# Reading the interface of a minibinder for a GntR family regulator

A helical glutamate, flanked by two binder arginines in the starting model, marks the site on our target, a GntR family transcriptional regulator from Nocardioidaceae. Nearby lies a hydrophobic patch edged with charged residues.

Target sequence: MRRRRPPRGPTARHRRRWPPALRGRRSPRGTGRRSGARETRPHPRRCPGLQNGAMAGPATPPKTPFTPLSVEHASTVSRVAAEIRRAVFEGELESGTPLREVALAESFGVSRPTVREALTVLVAEGLATREPHRGVMVATPRADSVRDVCRARWVLEGAGVLAWPEADDVRRARVRTTLDAYTAAVRSGEASYEELNERHLAFHVSLVELTGIQRLVQMAEALMDELRLALAQVERIDRNAHDEAGSHEGLVELLEAGRIDGPDGAHAFLRHHIEHAEVKIVEALGLE

Starting minibinder, 89 residues: DDEVERNLRELIRLLRRYFRNPSRRTRYRIFRFIRRRFGIEDPDDAREVARLIKRYARRQGASPRTMLKINRFLMLFLVYMDFYFRDQQ

The two are predicted to dock like this:
């Protein structure tokens, strides 16, 4: 296997640079921690954005907080979370960006509790972090976490690759199916970074599925959730998805040929692939 | 109010060009244009101007797809203005 290094160039910290207005502003309690600070002028509630505008054509403002909240509120929370998630994956909201309830509530034409719940969803997904006294901000990948997750991936995905000879045809076919879905998204040139990321991680989970051990699959899904922001950022920065698709094709060809163990087998191939991914993520994101 | 109308027309033109070829640099350039041309001095001003921009775009017949792009842009603008004024004491 060849280890590939990403192209090097002069690196400005793409995620550490903020607009000039942020450099001198300090709150003793941190910038994102003012989630409780309210701006008093609610937006006119004519927000034709993703969720609110789509529900009513020219959007009408929410009538009252006592409208049936169980269904409409949950739907609105999901729409707000999805739009913030999209902006994070597209790099429009950069790592470390404070996600303030007042500004977001105004932008979406929704209540601050709705934004708060959407941010809780994003924190649970690992796309945002909640810091005591600092509030919520877009998550920042950490080098030690990336290294630790990649090493755990090796253990789980490696077990999957070794299980290939004993896996049933459905599980084996799923490995090919998830790779083909990822490759098709890459070749289309039209997939969002969120879609590319989702399909890429589904392929890696499918390797662990080969074990037939649901508890290991659940662990793999959690590991992939920890990496999804970092991987999406690398793809956006380095545009490496074609090389990744080619490398994964090589791995799956070895599996399908029954070439599992040994220095030229799928297991050794996967090891080098994950080692390369760890280095690439840390280097491309300037984590160290 | 002729000045406000001119600034709104110029802004919509800048946004249409931006939507065809988005970049971080042009996004921040437009943020600065809005802040300066509309005399934004605090986050309340920014929210009022964002509402004004939305109303103007609707009056000009912006399609639902265009309004989606404008709303996404203004979300980023309001996040930016909140940070900008944290540097002002």
């Amino acid at each position: 296997m060849r280890r590939r290094r990403p192209p090097r160039g002069p690196t400005a910290r793409h995620r550490r640079r903020w607009p000039p207005a942020l450099r001198g502003r300090r709150s003793p309690r941190g910038t994102g921690r003012r989630s409780g600070a309210r701006e008093t002028r609610p937006h006119p509630r004519r927000c034709p954005g993703l969720q609110n505008g789509a529900m009513a054509g020219p959007a009408t403002p929410p009538k009252t907080p006592f409208t049936p909240l169980s269904v409409e509120h949950a739907s609105t929370v999901s729409r707000v979370a999805a739009e913030i998630r999209r902006a994070v994956f597209e790099g429009e909201l950069e790592s470390g960006t404070p996600l303030r309830e007042v500004a977001l509530a105004e932008s979406f034409g929704v209540s601050r509790p709705t934004v708060r719940e959407a941010l809780t969803v994003l924190v649970a997904e690992g796309l945002a972090t909640r810091e005591p006294h600092r509030g919520v901000m877009v998550a920042t990948p950490r080098a030690d976490s990336v290294r630790d997750v990649c090493r755990a991936r090796w253990v789980l995905e490696g077990a999957g690759v070794l299980a290939w000879p004993e896996a049933d045809d459905v599980r084996r076919a799923r490995v090919r199916t998830t790779l083909d879905a990822y490759t098709a998204a890459v070749r289309s040139g039209e997939a969002s970074y969120e879609e590319l990321n989702e399909r890429h991680l589904a392929f890696h989970v499918s390797l662990v599925e080969l074990t037939g051990i649901q508890r290991l699959v659940q662990m793999a899904e959690a590991l992939m959730d920890e990496l999804r922001l970092a991987l999406a950022q690398v793809e956006r920065i380095d545009r490496n998805a074609h090389d990744e698709a080619g490398s994964h094709e090589g791995l799956v060809e070895l599996l399908e040929a029954g070439r599992i163990d040994g220095p030229d087998g799928a297991h050794a191939f996967l090891r080098h692939h994950i080692e390369h991914a760890e280095v690439k993520i840390v280097e491309a994101l300037g984590l160290e | 109010d002729d000045e406000v109308e001119r600034n709104l027309r110029e802004l919509i033109r800048l946004l249409r060009r931006y939507f065809r070829n988005p970049s971080r640099r042009t996004r921040y350039r437009i943020f600065r244009f809005i802040r300066r041309r509309f005399g934004i001095e605090d986050p309340d001003d920014a929210r009022e101007v964002a509402r004004l921009i939305k109303r103007y775009a609707r009056r000009q017949g912006a399609s639902p797809r265009t309004m989606l792009k404008i709303n996404r842009f203004l979300m980023l603008f309001l996040v930016y203005m909140d940070f900008y004024f944290r540097d002002q004491q």

All structures and binding effects here are computed rather than measured. Every edit is to the binder, and each mutant is compared with the working design, the best one so far.

## p.Arg47Ile

Does p.Arg47Ile weaken or strengthen association with the target?

Prediction: It strengthens it greatly.

Arg47, on binder helix 3, lies against target Val102 and Glu106. Isoleucine keeps the Glu106 contact as the binder shifts. A compact, branched side chain may fit the glutamate's carbon stem better than a long, flexible one. The edit is carried forward.

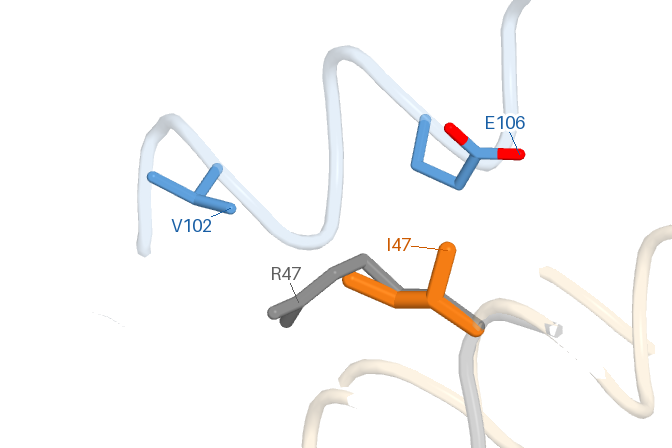
The p.Arg47Ile edit, with the old side chain gray, the new one orange, and target Val102 and Glu106 blue. These views use one predicted model apiece and draw its polar contacts as dashes; only those that persist from model to model count as bonds in the text.

## p.Val49Ile/p.Val79Trp

How does binding shift, if at all, with p.Val49Ile/p.Val79Trp?

Prediction: It shifts sharply downward.

Binder Val49 has no steady target contact, while Val79, on helix 4, rests against target Leu93 and Leu104. The mutant cannot be placed reliably on the target. Crowding by the bulky tryptophan is plausible, although neither edit is tested alone. Both valines stay.

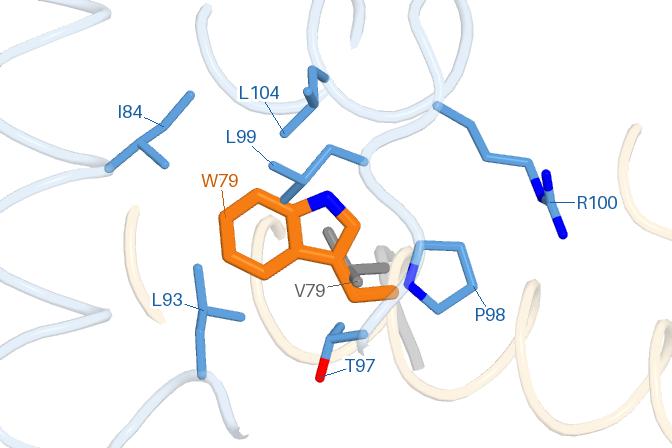
The p.Val79Trp edit among target residues including Leu93, Thr97 and Leu104.

## p.Asp1His

Is binding preserved in the p.Asp1His mutant?

Prediction: Yes, essentially preserved.

Neither residue at the binder's N-terminus holds a steady target contact. The modelled pose differs but brings no clear advantage, so Asp1 stays.

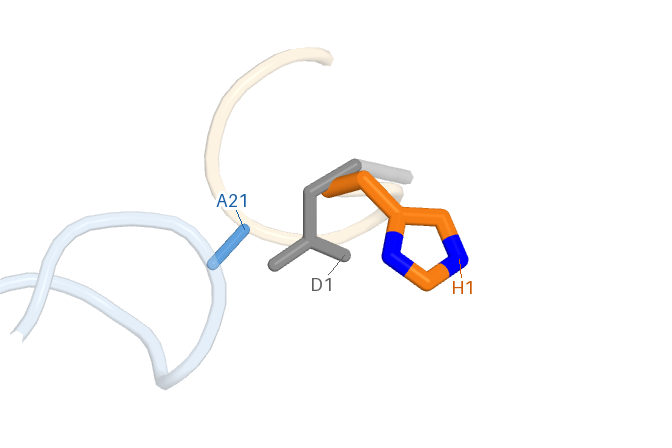
The p.Asp1His edit with target Ala21.

## p.Arg27Ala

Is the p.Arg27Ala mutant expected to bind more strongly?

Prediction: No, it appears to bind far more weakly.

Arg27, on binder helix 2, only grazes target Gly91 and Glu92, yet with alanine no convincing pose emerges. Such light contact hardly explains the loss, though attraction to this acidic loop may matter. Arginine is retained.

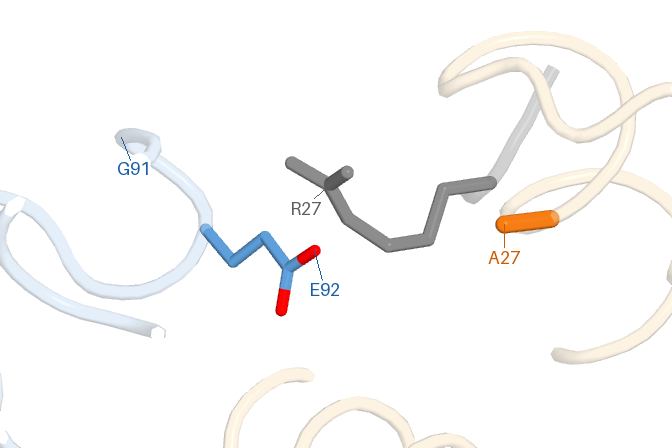
The p.Arg27Ala edit beside target Gly91 and Glu92.

## p.Arg27Glu

Which way does affinity move with p.Arg27Glu?

Prediction: Steeply downward.

The complex again becomes uncertain. Glutamate might repel target Glu92, but alanine also fares badly, so losing arginine is the simpler shared explanation. The working design is unchanged.

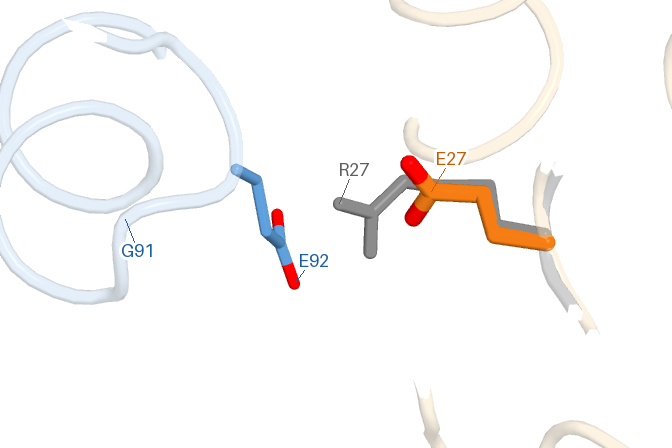
The p.Arg27Glu edit beside target Gly91 and Glu92.

## p.Asp44Lys

Does p.Asp44Lys loosen or tighten the association?

Prediction: It tightens it.

Neither side chain at this helix 3 position steadily touches the target, so direct contacts do not explain the gain. The pose shifts, and a positive charge may suit the largely acidic site from a distance. Lys44 joins the working design.

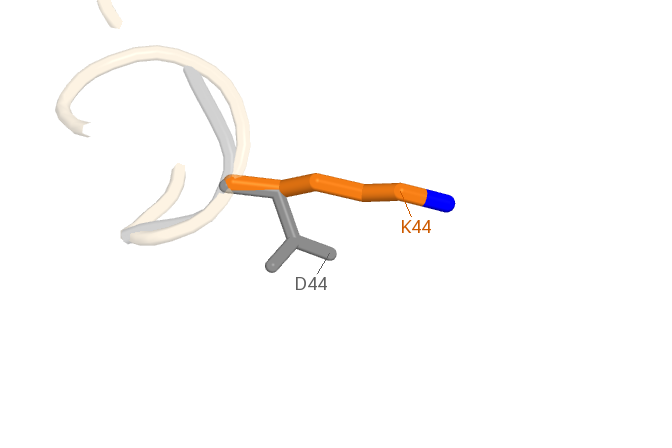
The p.Asp44Lys edit, with no target residue near enough to draw.

## p.Tyr28Thr/p.Tyr80Lys

Can you tell how binding responds to p.Tyr28Thr/p.Tyr80Lys?

Prediction: It shifts downward.

Binder Tyr28 brushes target Glu94, a contact threonine lacks. Binder Tyr80 has no steady partner, whereas Lys80 just reaches target Glu92. The pose moves, and these faint contacts do not reveal which edit is responsible. Neither is kept.

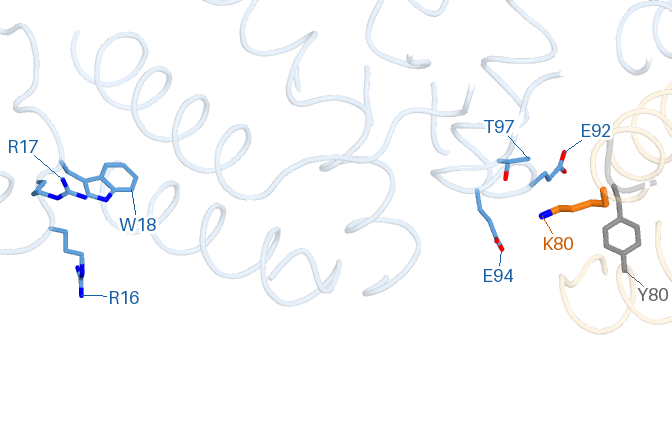
The p.Tyr80Lys edit with target residues including Glu92, Glu94 and Thr97.

## p.Tyr28Lys/p.Asp82Glu

Is binding preserved with p.Tyr28Lys/p.Asp82Glu?

Prediction: Preserved and improved.

Binder Lys28 gives up the light touch on target Glu94. On helix 4, Glu82 keeps aspartate's salt bridge to target Arg100 and, being one carbon longer, also meets Pro98.

As the pose adjusts, binder Ile47 gains target Ala103, and binder Lys54 hydrogen-bonds to the backbone of target Glu106. Some packing by binder Arg27, Met75 and Leu78 is lost. Glutamate's reach may help, but this pair cannot separate the edits. Both are carried forward.

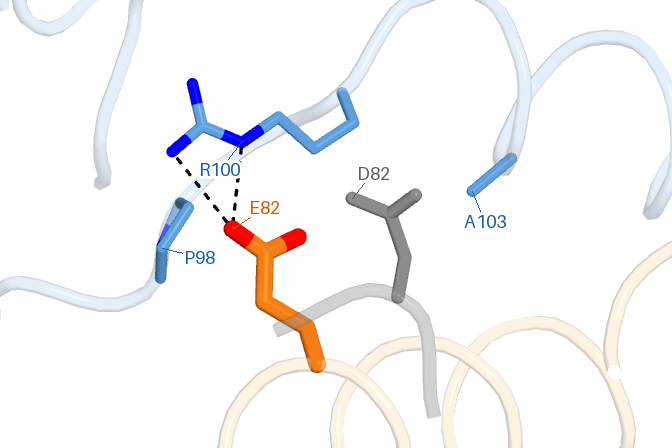
The p.Asp82Glu edit with target Pro98, Arg100 and Ala103.

## p.Pro43Leu/p.Lys44Asp

Is the p.Pro43Leu/p.Lys44Asp mutant predicted to bind more tightly?

Prediction: No, it appears much weaker.

Unlike proline, binder Leu43 reaches target Val102, while position 44 still has no steady partner. The binder shifts, trading the new Ile47 and Lys54 contacts for packing along helix 4. Restoring Asp44 undoes an earlier gain and probably contributes, though leucine may too. Both edits are dropped.

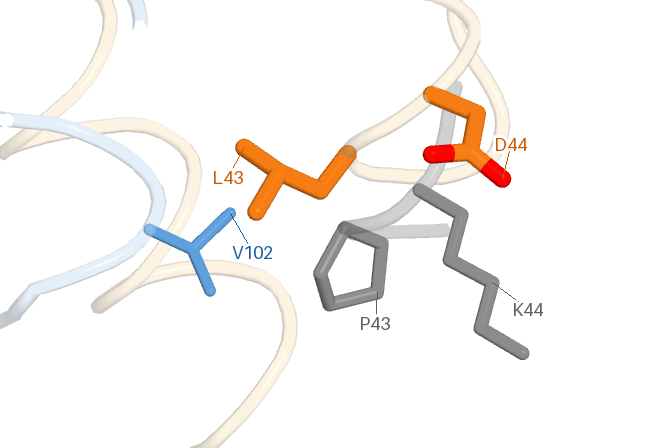
The p.Pro43Leu/p.Lys44Asp edits with target Val102.

## p.Phe83Asn

In which direction does p.Phe83Asn move affinity?

Prediction: Far downward.

Phe83, on binder helix 4, sits against target Pro98. Asparagine still touches it in a shifted pose, but a small polar amide probably replaces ring-against-ring packing poorly. Binder Ile47 also loses target Ala103. Phe83 stays.

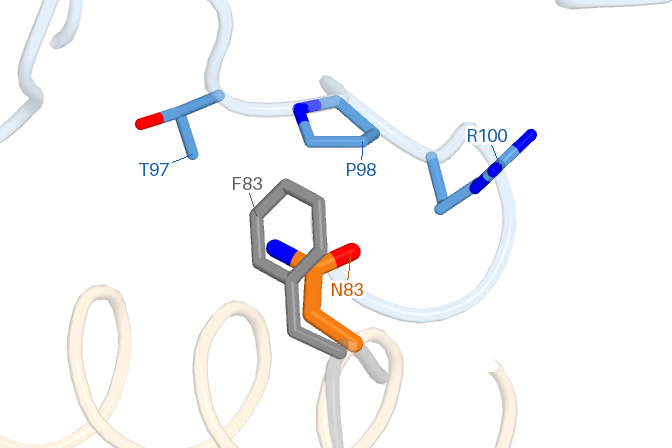
The p.Phe83Asn edit with target Thr97, Pro98 and Arg100.

## p.Lys44Asp/p.Phe83Asn

Does p.Lys44Asp/p.Phe83Asn weaken or strengthen the association?

Prediction: It weakens it greatly.

Binder position 44 remains without a steady contact, and Asn83 only skims target Pro98, where phenylalanine packs. Asp44 and Asn83 are each disfavored in single comparisons, so both plausibly contribute. Neither is adopted.

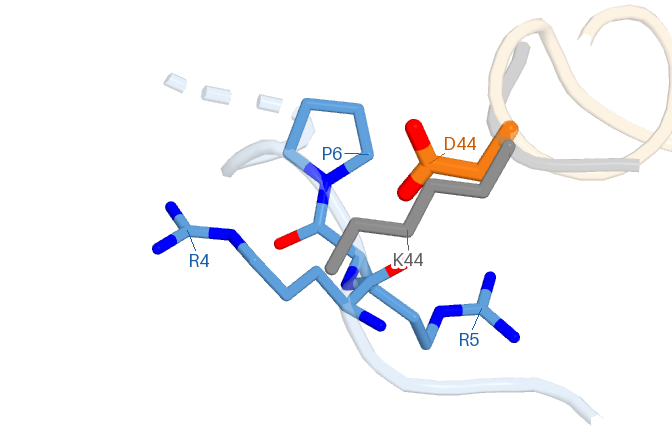
The p.Lys44Asp edit with target Arg4, Arg5 and Pro6.

## p.Met75Arg

What happens to binding, if anything, with p.Met75Arg?

Prediction: It drops sharply.

Met75, on binder helix 4, nestles among target Leu93, Leu104 and Phe108, and its backbone hydrogen-bonds to Ser107. With arginine, no dependable pose is found, probably because burying a charge in that hydrophobic patch is costly. Methionine remains.

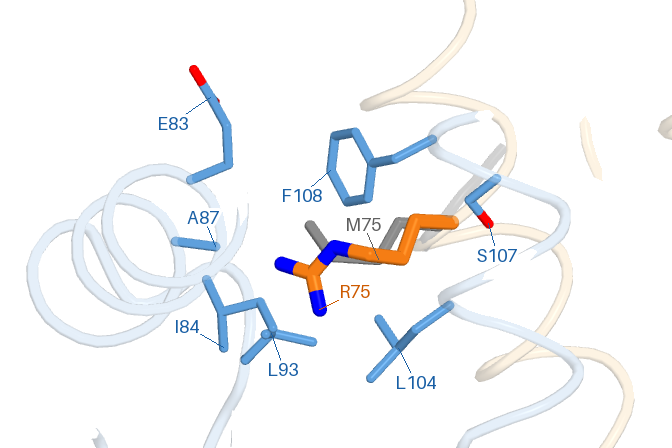
The p.Met75Arg edit among target residues including Leu93, Leu104, Ser107 and Phe108.

## p.Ile47Tyr/p.Leu68Arg

Does the p.Ile47Tyr/p.Leu68Arg mutant preserve binding?

Prediction: No, it is greatly reduced.

Binder Tyr47 meets the same target residues as isoleucine: Val102, Ala103 and Glu106. Binder Leu68 lies against target Glu83, which Arg68 scarcely reaches despite its opposite charge. The pose shifts, and binder Met75 loses its hydrogen bond. Tyrosine's bulk, the loss of leucine's packing, or both could be responsible. Neither edit is kept.

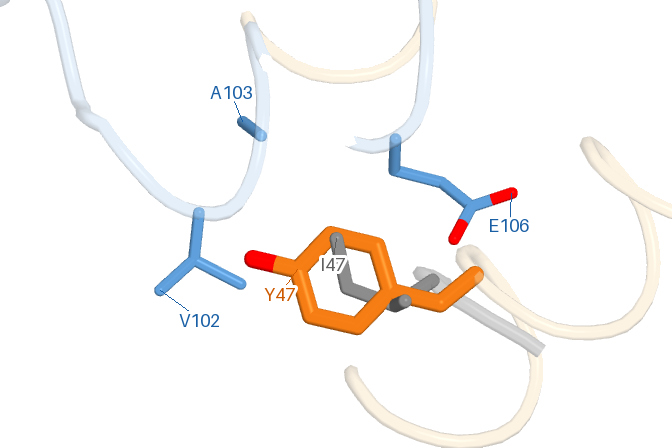
The p.Ile47Tyr edit with target Val102, Ala103 and Glu106.

## p.Lys28Tyr/p.Pro43Leu

Is p.Lys28Tyr/p.Pro43Leu expected to give stronger binding?

Prediction: No, it appears comparable.

Binder Tyr28 again brushes target Glu94, and Leu43 adds contact with target Val102, while some contacts with target Ala103 and Glu106 disappear. Unless the edits offset each other, this suggests that Glu82 and Asp44 drive the results of their earlier pairings with these positions. The working design stands.

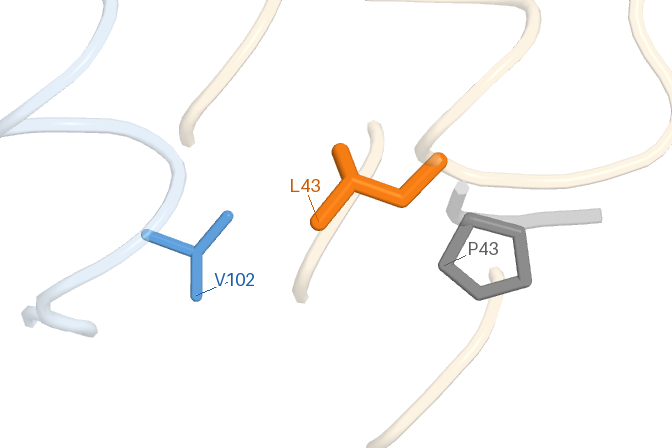
The p.Pro43Leu edit beside target Val102.

## p.Tyr28Lys/p.Asp44Lys/p.Arg47Ile/p.Asp82Glu

These four edits define the best design of the series, predicted to bind far better than the start.

Final sequence: DDEVERNLRELIRLLRRYFRNPSRRTRKRIFRFIRRRFGIEDPKDAIEVARLIKRYARRQGASPRTMLKINRFLMLFLVYMEFYFRDQQ

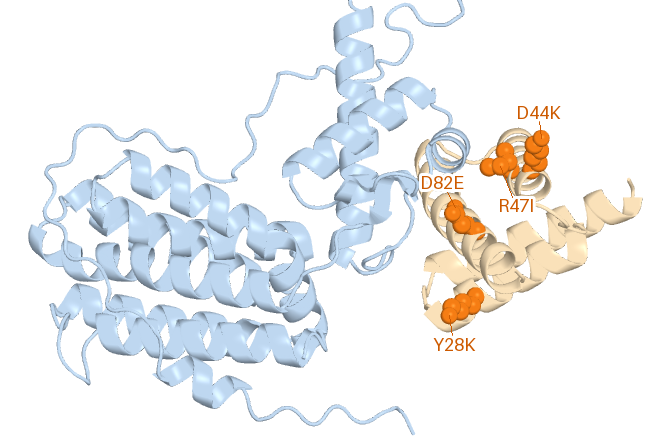
The final complex, with the target pale blue, the binder pale orange, and side chains differing from the start as orange spheres.

## What this target wants

The predictions favor a hydrophobic face on binder helix 4: methionine at 75 against target Leu93, Leu104 and Phe108, an aromatic ring at 83 against target Pro98, and probably a small side chain at 79. On helix 3, they favor compact isoleucine at 47.

Complementary charges surround this core in the model. Binder Arg51 and Lys54 pair with target Glu106, Arg24 with target Glu94, Arg72 with target Glu83, and Glu82 with target Arg100. Binder Arg27 and Lys44 are also favored despite little or no direct contact.

The predictions argue against arginine at 47 or 75, asparagine at 83, aspartate at 44 and removing Arg27. On paired evidence only, they also discourage bulky rings at 47 or 79 and arginine at 68.